Client: The target is ribosomal RNA large subunit methyltransferase E, with this sequence: MDFRKIVLSSRWIHKRRRDQFYKLAKEKGYRSRASFKLLQTNRSYRFIKHGQNVVDLGAAPGGWLQIARETVGESGFILGVDKQEIKPLSWRNVVTVVADIEDPNLSNLIMEKMPGRVDVVLSDASPNLTGSWDIDHARQVYLADKSLEIAKRILRRGGAFFVKAFHGPDLRDFRSNLGRSFETVRIVKPPASRSDSSEIYFLGLNYIGERHLVPSPEEQPERSVSEEDTAIRS

The starting minibinder is: DDDDDDDDDEELVRFFESAARSIRGSNTDNVFSLKSELRYLRALERGRRKAGNSSGNPAVAQALREVRRLIRSLERKLRRLRRRQ

The predicted pose of the binder on its target:
């Protein structure tokens, strides 16, 4: 029995790592250490761009709203959705609503609030724990799927979807399901995630719908070639 | 411990009703979505059976019956869609 390798060593390392991102979030004025997950991922994949319209599902306390706003700037628009009220942010182009991802009418509410087509949907939604492993686990899968259903209803063609995922036998099937709607699907472990965490994310790029694509003038690239399009490599 | 049973029942009914409303409104033909809905409803049903020896609460009993109806409906739909694949 080795008490020195123990609990204390493991917990201390995890606490110190958590404290580092907590401190950095406070220094940067971010509402959550989760902000760095989105920041770091967008640095790698550049799926959120200046001027875009972004929806954030499970947005409380607002750390991802802050990162999205820094990225899209004044000309973009951001809608945050959470069951919990979000302390207002000072920017006029960041709006929040209190709503439930499980509400079948949420897509309609989002479309009513958005000034135009949605370029990016984000979801870091997690269930409040009930203490029942079976219910909590099943609800995590369900929330990820609900987020995808919302994204499929509101995303423009070519848009992006970033969603918190889950480990388990359904992981491959969920990725395959995303692949029916997105040209490219990546599995992402953000560097800001704890190393002992099973947390991962899916990033769906270039939404193509689930039907045979019929080109239209509005859905063709506005520019034949752009440096941003070549960087993404759709 | 004993005084919390009514609060637990009300919370469980809220979970049942919320899940049922969401799933009925979904009306999806996506096989993965149907499987996730079934998994969620079945987890709620199992959780109710563990706590549900307090079957004297009519609201809980009704909510459980509705969950079971939905489970059967989704199972039929999933079987239909799988035969088409």
């Amino acid at each position: 029995m080795d008490f020195r390798k123990i609990v204390l060593s493991s917990r201390w390392i995890h606490k110190r790592r958590r404290d580092q991102f907590y401190k950095l979030a406070k220094e940067k004025g971010y509402r959550s250490r989760a902000s760095f997950k989105l920041l770091q991922t967008n640095r790698s994949y550049r799926f959120i761009k200046h001027g875009q319209n972004v929806v954030d599902l499970g947005a409380a306390p607002g750390g991802w709203l802050q990162i999205a706003r820094e990225t899209v700037g004044e000309s973009g628009f951001i809608l945050g959705v959470d069951k919990q009220e979000i302390k207002p942010l000072s920017w006029r182009n960041v709006v929040t609503v209190v709503a439930d991802i499980e509400d079948p009418n949420l897509s309609n509410l989002i479309m009513e609030k958005m000034p135009g087509r949605v370029d990016v949907v984000l979801s870091d939604a997690s269930p409040n724990l009930t203490g029942s492993w079976d219910i909590d686990h099943a609800r995590q899968v369900y929330l990820a799927d609900k987020s995808l259903e919302i994204a499929k209803r509101i995303l423009r063609r070519g848009g992006a979807f970033f969603v918190k995922a889950f480990h388990g036998p359904d992981l491959r099937d969920f990725r395959s399901n995303l692949g029916r709607s997105f040209e490219t699907v990546r599995i992402v472990k953000p560097p800001a995630s704890r190393s002992d965490s099973s947390e991962i994310y899916f990033l769906g790029l270039n939404y193509i719908g689930e039907r045979h694509l019929v080109p239209s003038p509005e859905e063709q690239p506005e520019r034949s070639v752009s440096e941003e399009d070549t960087a993404i490599r759709s | 411990d004993d005084d919390d049973d009514d609060d637990d029942d009300e919370e469980l009914v809220r979970f049942f009703e919320s899940a049922a409303r969401s799933i009925r409104g979904s009306n999806t033909d996506n096989v993965f979505s149907l499987k996730s809905e079934l998994r969620y409803l079945r987890a709620l049903e199992r959780g109710r059976r563990k706590a549900g020896n307090s079957s004297g609460n009519p609201a809980v009993a009704q909510a459980l019956r509705e969950v079971r109806r939905l489970i059967r409906s989704l199972e039929r739909k999933l079987r239909r869609l799988r035969r088409r694949q």

Consultant: The structures and the changes in binding are all computed predictions, with no measurement to confirm them.

Client: Does the binder's N30V variant show enhanced affinity over the starting design?

Consultant: No, predicted affinity is greatly diminished. The binder's Asn30 sits in a loop and hydrogen-bonds to the target's Asn177. Valine's side chain cannot make that bond, and its branching may strain the loop, but the candidate has no reliable bound structure to settle the cause. The start remains our reference, the design to beat.

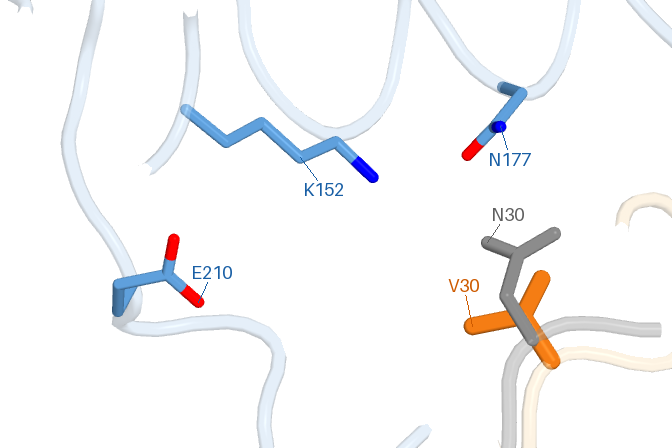
N30V near target Lys152, Asn177 and Glu210, with the old side chain gray, the new one orange and target residues blue. Only one of the repeated predictions is pictured each time, with dashes for its possible hydrogen bonds; the discussion ignores those that don't recur across predictions.

Client: How do you rate Y40M as a modification?

Consultant: Harmful, the prediction says. Tyr40, on the binder's second helix, lies against the target's Arg139 and Tyr142 and hydrogen-bonds to that arginine. Methionine keeps only the Tyr142 contact, and the binder shifts. The site seems to suit a broad ring with a polar tip.

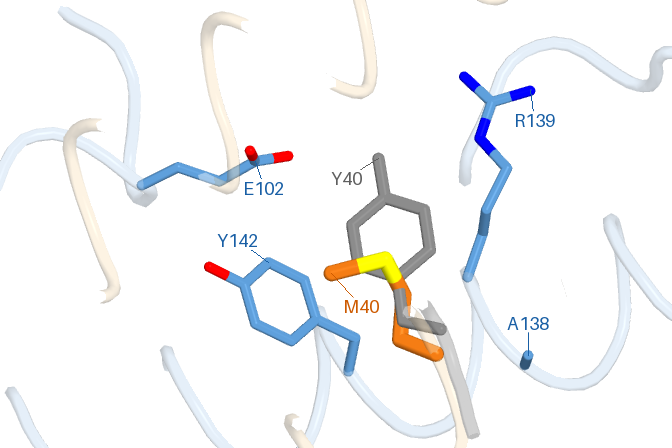
Y40M with target Ala138, Arg139 and Tyr142.

Client: How does S33A alter recognition of the target?

Consultant: Predicted recognition worsens sharply. Ser33, on the binder's second helix, hydrogen-bonds to the target's Asp145, whereas alanine has no hydroxyl and just grazes Glu149. Binder Ser36 takes over the bond, but binder Phe32 leaves the target's Val141, Asp145 and Phe174 and meets Arg180. The hydroxyl at 33 may help keep that neighbouring ring seated.

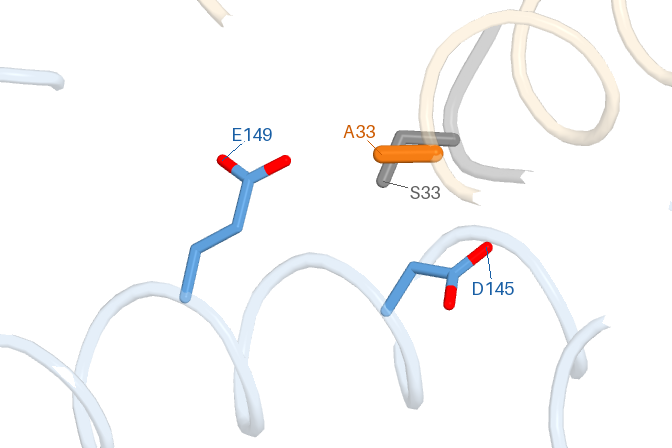
S33A with target Asp145 and Glu149.

Client: Is S33Y a gain-of-affinity swap?

Consultant: No, it greatly reduces predicted affinity, and no convincing complex emerges. Tyrosine has a hydroxyl too, but at the end of a bulky ring, probably too far out to reproduce serine's bond to target Asp145.

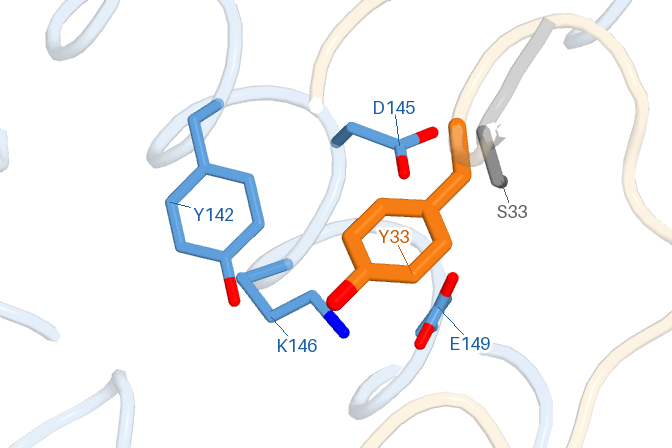
S33Y laid onto the reference's pose, with target Tyr142, Asp145, Lys146 and Glu149.

Client: Are S22I, L44V and R46L together harmful or helpful to the complex?

Consultant: Very harmful, by prediction. In the reference, Ser22 on the binder's first helix hydrogen-bonds to the target's Tyr142 and the backbone of Glu102. On the second helix, Leu44 rests on target Ile135 and Arg46 forms a salt bridge with target Asp134. The swaps remove those polar groups and shorten the leucine. The candidate's placement is uncertain, and no single swap can be blamed.

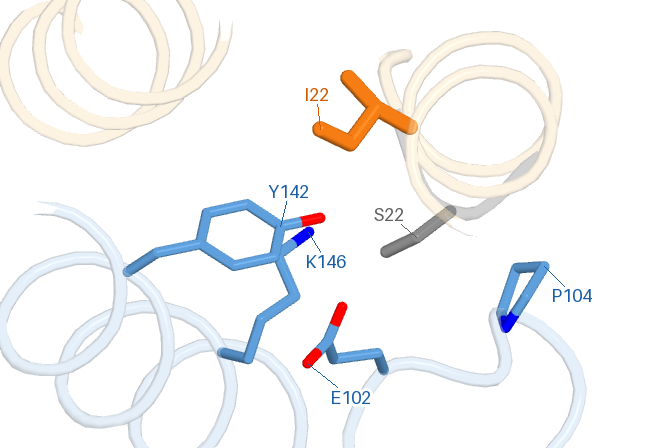
S22I laid onto the reference's pose, with target Glu102, Pro104, Tyr142 and Lys146.

Client: Would S33T be a step backward or forward?

Consultant: A predicted step forward, and it becomes the reference. Threonine keeps the hydrogen bond to target Asp145 and also presses against that residue. Binder Ser22 gains a bond to target Lys146 and binder Tyr40 meets target Ala138, though binder Ile23 leaves target Tyr142. Given alanine and tyrosine, position 33 appears to want a hydroxyl near the backbone, with room for an extra methyl.

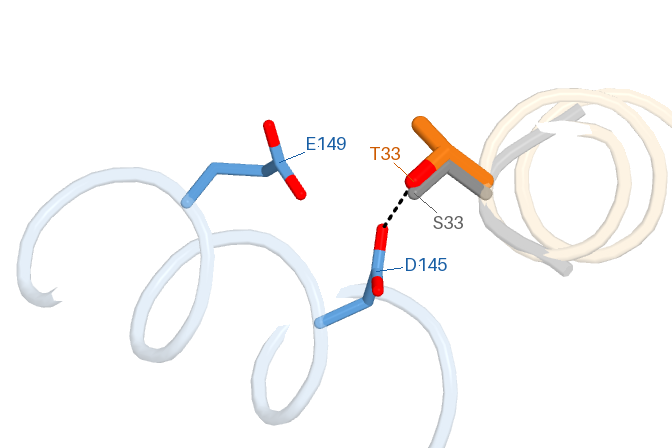
S33T with target Asp145 and Glu149.

Client: Does the candidate with E11Q and V13I show enhanced affinity over the reference?

Consultant: Yes, predicted affinity is enhanced, and both first-helix swaps carry forward. Binder Glu11 only brushes the target's Asn128, and the uncharged glutamine brushes Leu129 and Thr130 as well. Neither valine nor isoleucine at 13 holds a lasting contact with the target. Such faint contacts don't explain the gain.

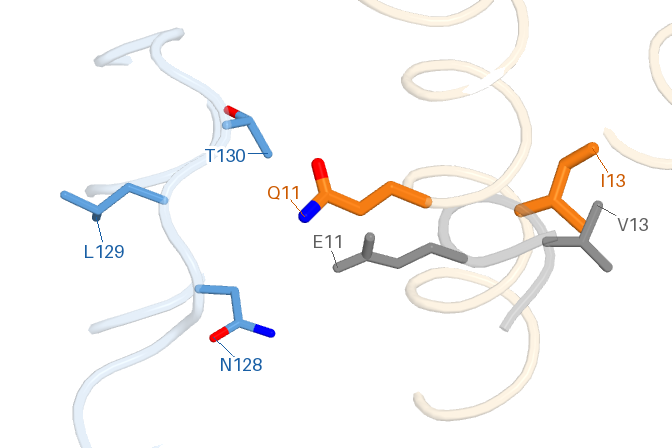
E11Q and V13I with target Asn128, Leu129 and Thr130.

Client: How do you rate Q11K, L12I and F32M together?

Consultant: Strongly harmful to modelled binding. The binder's Phe32 spreads across the target's Val141, Asp145, Asp173, Phe174 and Asn177, while methionine reaches only Asn177 and Arg180. The binder moves, and its Thr33 loses the bond to target Asp145. Positions 11 and 12 have little contact before or after, so the lost ring is a plausible cause, though it isn't isolated.

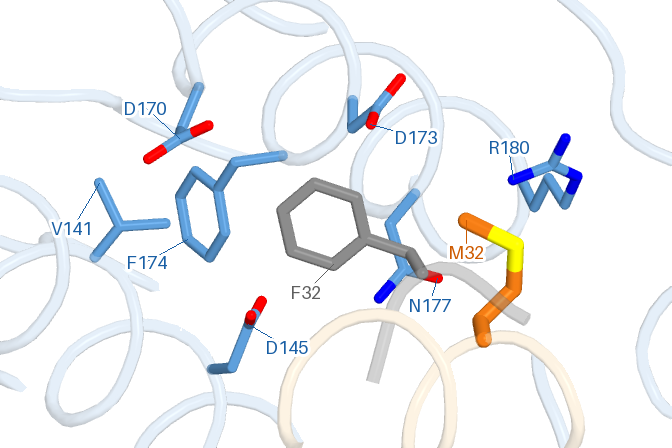
F32M with target Val141, Asp145, Asp173, Phe174, Asn177 and Arg180.

Client: How do F32L, E37D and A43Q alter recognition?

Consultant: Recognition is predicted to worsen greatly. Besides Phe32's contacts, the reference has Glu37 lying on target Tyr142 and pairing with target Lys146, and Ala43 tucked against target Asp134 and Ile135. The binder shifts, and none of the replacements stays in contact. Shorter reach at 32 and 37, or crowding at 43, could each contribute.

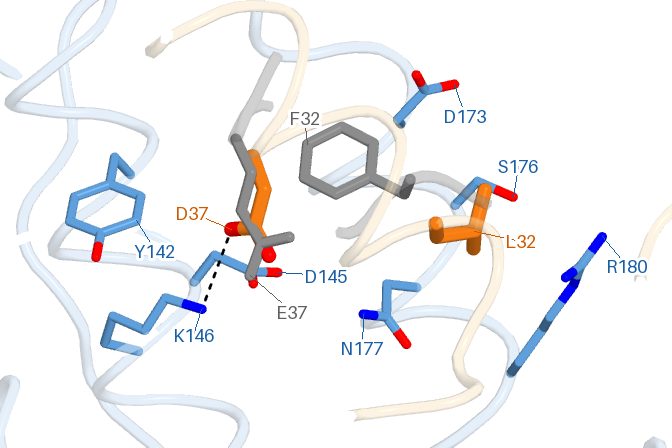
F32L and E37D with target Tyr142, Asp145, Lys146, Asp173 and Asn177.

Client: Do S18V and S36I bring a gain of affinity?

Consultant: No, predicted affinity is about unchanged, so the reference stays. Both binder serines only skim the surface. Valine at 18 settles against the target's Glu102, and isoleucine at 36 against its Val141 and Tyr142. However, binder Ala19 loses a backbone hydrogen bond to Glu102 and binder Phe32 leaves target Asp145, so gains and losses may cancel.

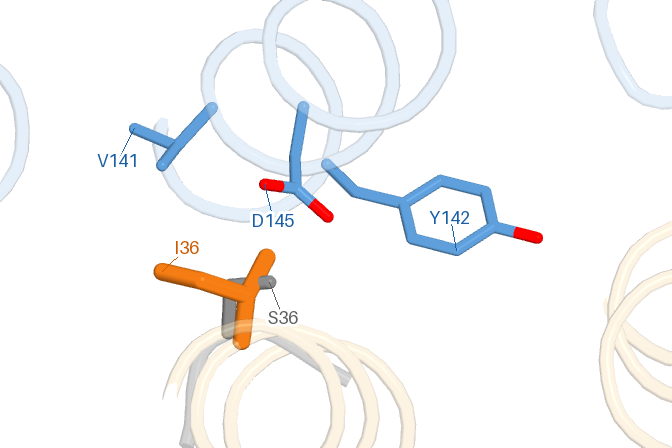
S36I with target Val141, Tyr142 and Asp145.

Client: Are S18T, E37Q and R39F harmful or helpful?

Consultant: Very harmful to the predicted complex. Binder Glu37 and Arg39 give up their salt bridges to target Lys146 and Asp170, respectively, and the binder changes position. Glutamine still lies on the target's Tyr142, threonine meets its Glu102, and phenylalanine covers its His137, Ala138 and Val141. The added packing apparently can't make up for the lost charge pairing, though the swaps can't be judged separately.

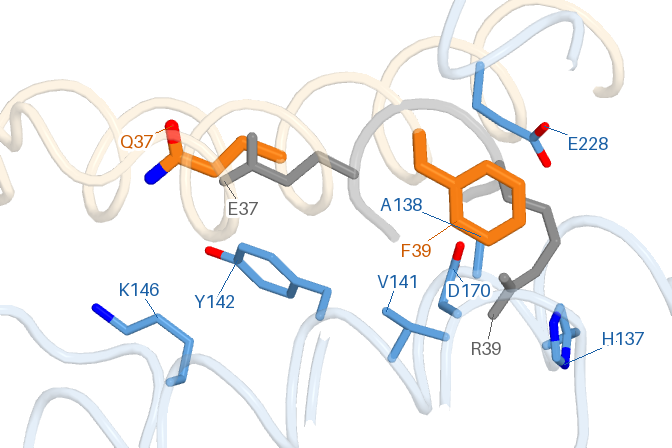
R39F and E37Q with target His137, Ala138, Val141, Tyr142, Lys146 and Asp170.

Client: Would S36I, E37N and R82I be a step backward or forward?

Consultant: A step forward in predicted binding, and all three join the reference. The binder's Ile36 fits against the target's Val141, Tyr142, Asp145 and Phe174, a largely hydrophobic patch that serine hardly reaches. Binder Asn37 lacks the salt bridge to target Lys146 and only grazes Tyr142, while position 82, on the third helix, makes no lasting contact either way. Isoleucine brings no net gain alongside S18V, so a shorter neighbour at 37 may help it settle, but that is an inference.

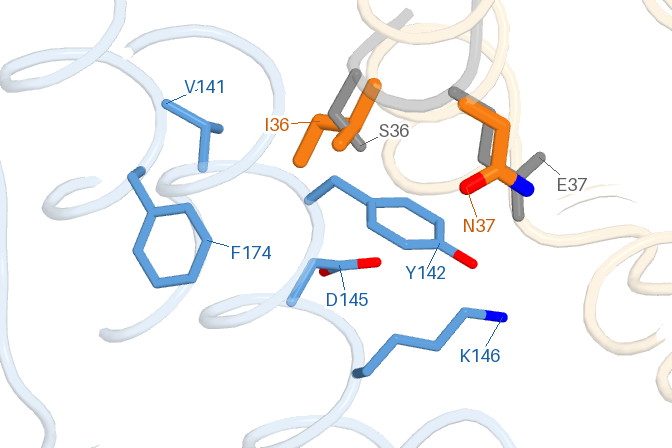
S36I and E37N with target Val141, Tyr142, Asp145, Lys146 and Phe174.

Client: Does the candidate with S18V, K35R and S73E show enhanced affinity?

Consultant: No, computed affinity is comparable, and the swaps aren't kept. Binder Val18 again leans on target Glu102, and binder Ile23 regains target Tyr142, with no evident benefit. Binder positions 35 and 73 don't steadily engage the target before or after.

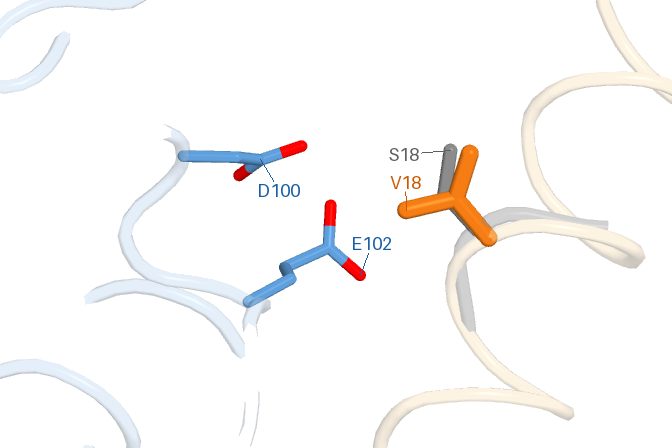
S18V with target Asp100 and Glu102.

Client: How do you rate N30Q?

Consultant: Severely harmful, by prediction, with no trustworthy bound arrangement. In this reference, binder Asn30 only brushes the target's Glu149 and Lys152, so contacts don't explain the drop. Glutamine keeps the amide yet fares badly, as valine does, which suggests the loop relies on asparagine's particular length or backbone preferences.

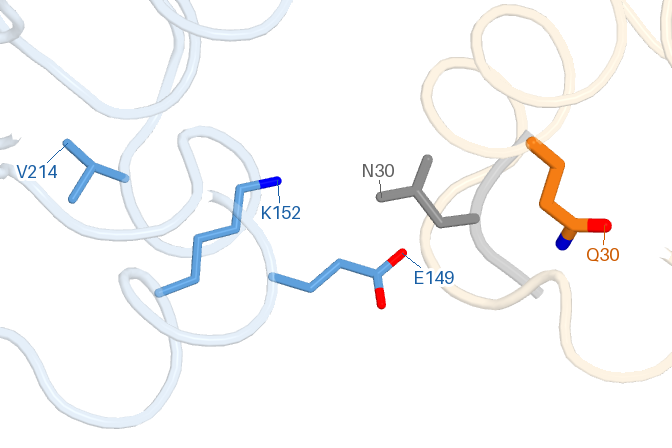
N30Q with target Glu149, Lys152 and Val214.

Client: How do F15L and S18V alter recognition?

Consultant: Predicted recognition is essentially unchanged, and the reference stands. Phe15, on the binder's first helix, touches the target's Thr130 and Arg139, and leucine keeps only Arg139. Meanwhile binder Gln11, Val18, Ile23 and Leu44 gain packing against target Thr130, Glu102, Tyr142 and Ile135, respectively, which may offset the smaller side chain.

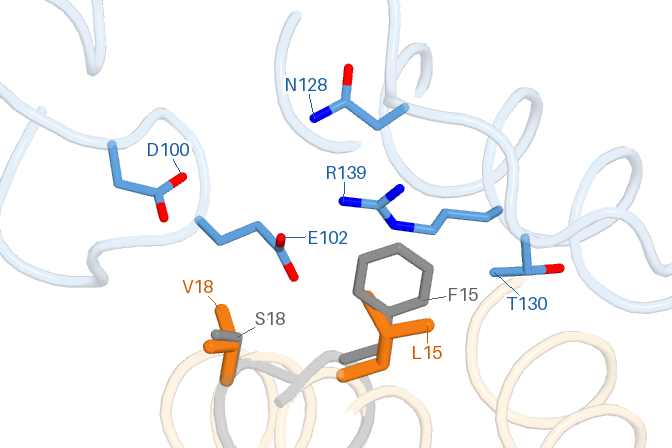
F15L and S18V with target Glu102, Thr130 and Arg139.

Client: Which design comes out best overall?

Consultant: The one carrying E11Q, V13I, S33T, S36I, E37N and R82I. It is predicted to bind far better than the start, and its interface is modelled with confidence. Its sequence is: DDDDDDDDDEQLIRFFESAARSIRGSNTDNVFTLKINLRYLRALERGRRKAGNSSGNPAVAQALREVRRLIRSLERKLRRLIRRQ

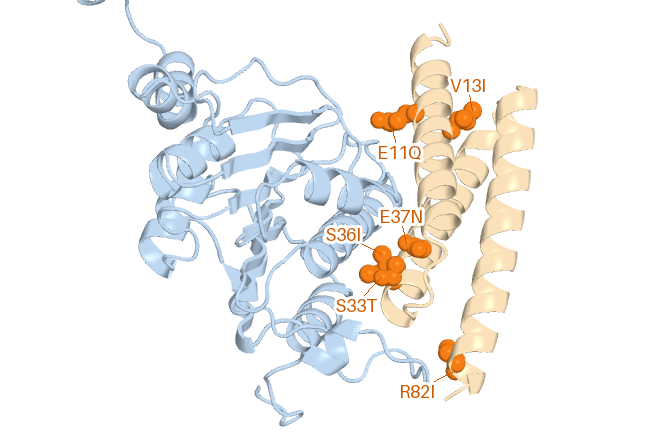
The whole final complex, with the target pale blue, the binder pale orange and side chains that differ from the start as orange spheres.

Client: What does this target want from a binder?

Consultant: The predictions favor a second helix that combines close packing with well-placed polar groups. At its centre, they favor an aromatic ring at 32 against target Asp173, Phe174 and Asn177, and a small hydroxyl side chain at 33, preferably threonine, for target Asp145. Isoleucine at 36, in company with Asn37, covers target Val141, Tyr142 and Phe174, while tyrosine at 40 both packs and bonds with target Arg139.

Around that centre, binder Arg39 and Arg46 pair with target Asp170 and Asp134, and the small Ala43 fits against target Ile135. From the first helix, Ser22 bonds to target Glu102 and Lys146, and Phe15 adds packing that leucine can partly supply. These outer positions change only in groups, so their individual worth is less certain.

The predictions disfavor replacing the binder's loop Asn30, dropping the hydroxyl or adding a ring at 33, and losing the ring at 40. They also go against combinations that remove Phe32 or trade the interface arginines for hydrophobic residues, while extra packing at 18 shows no clear benefit.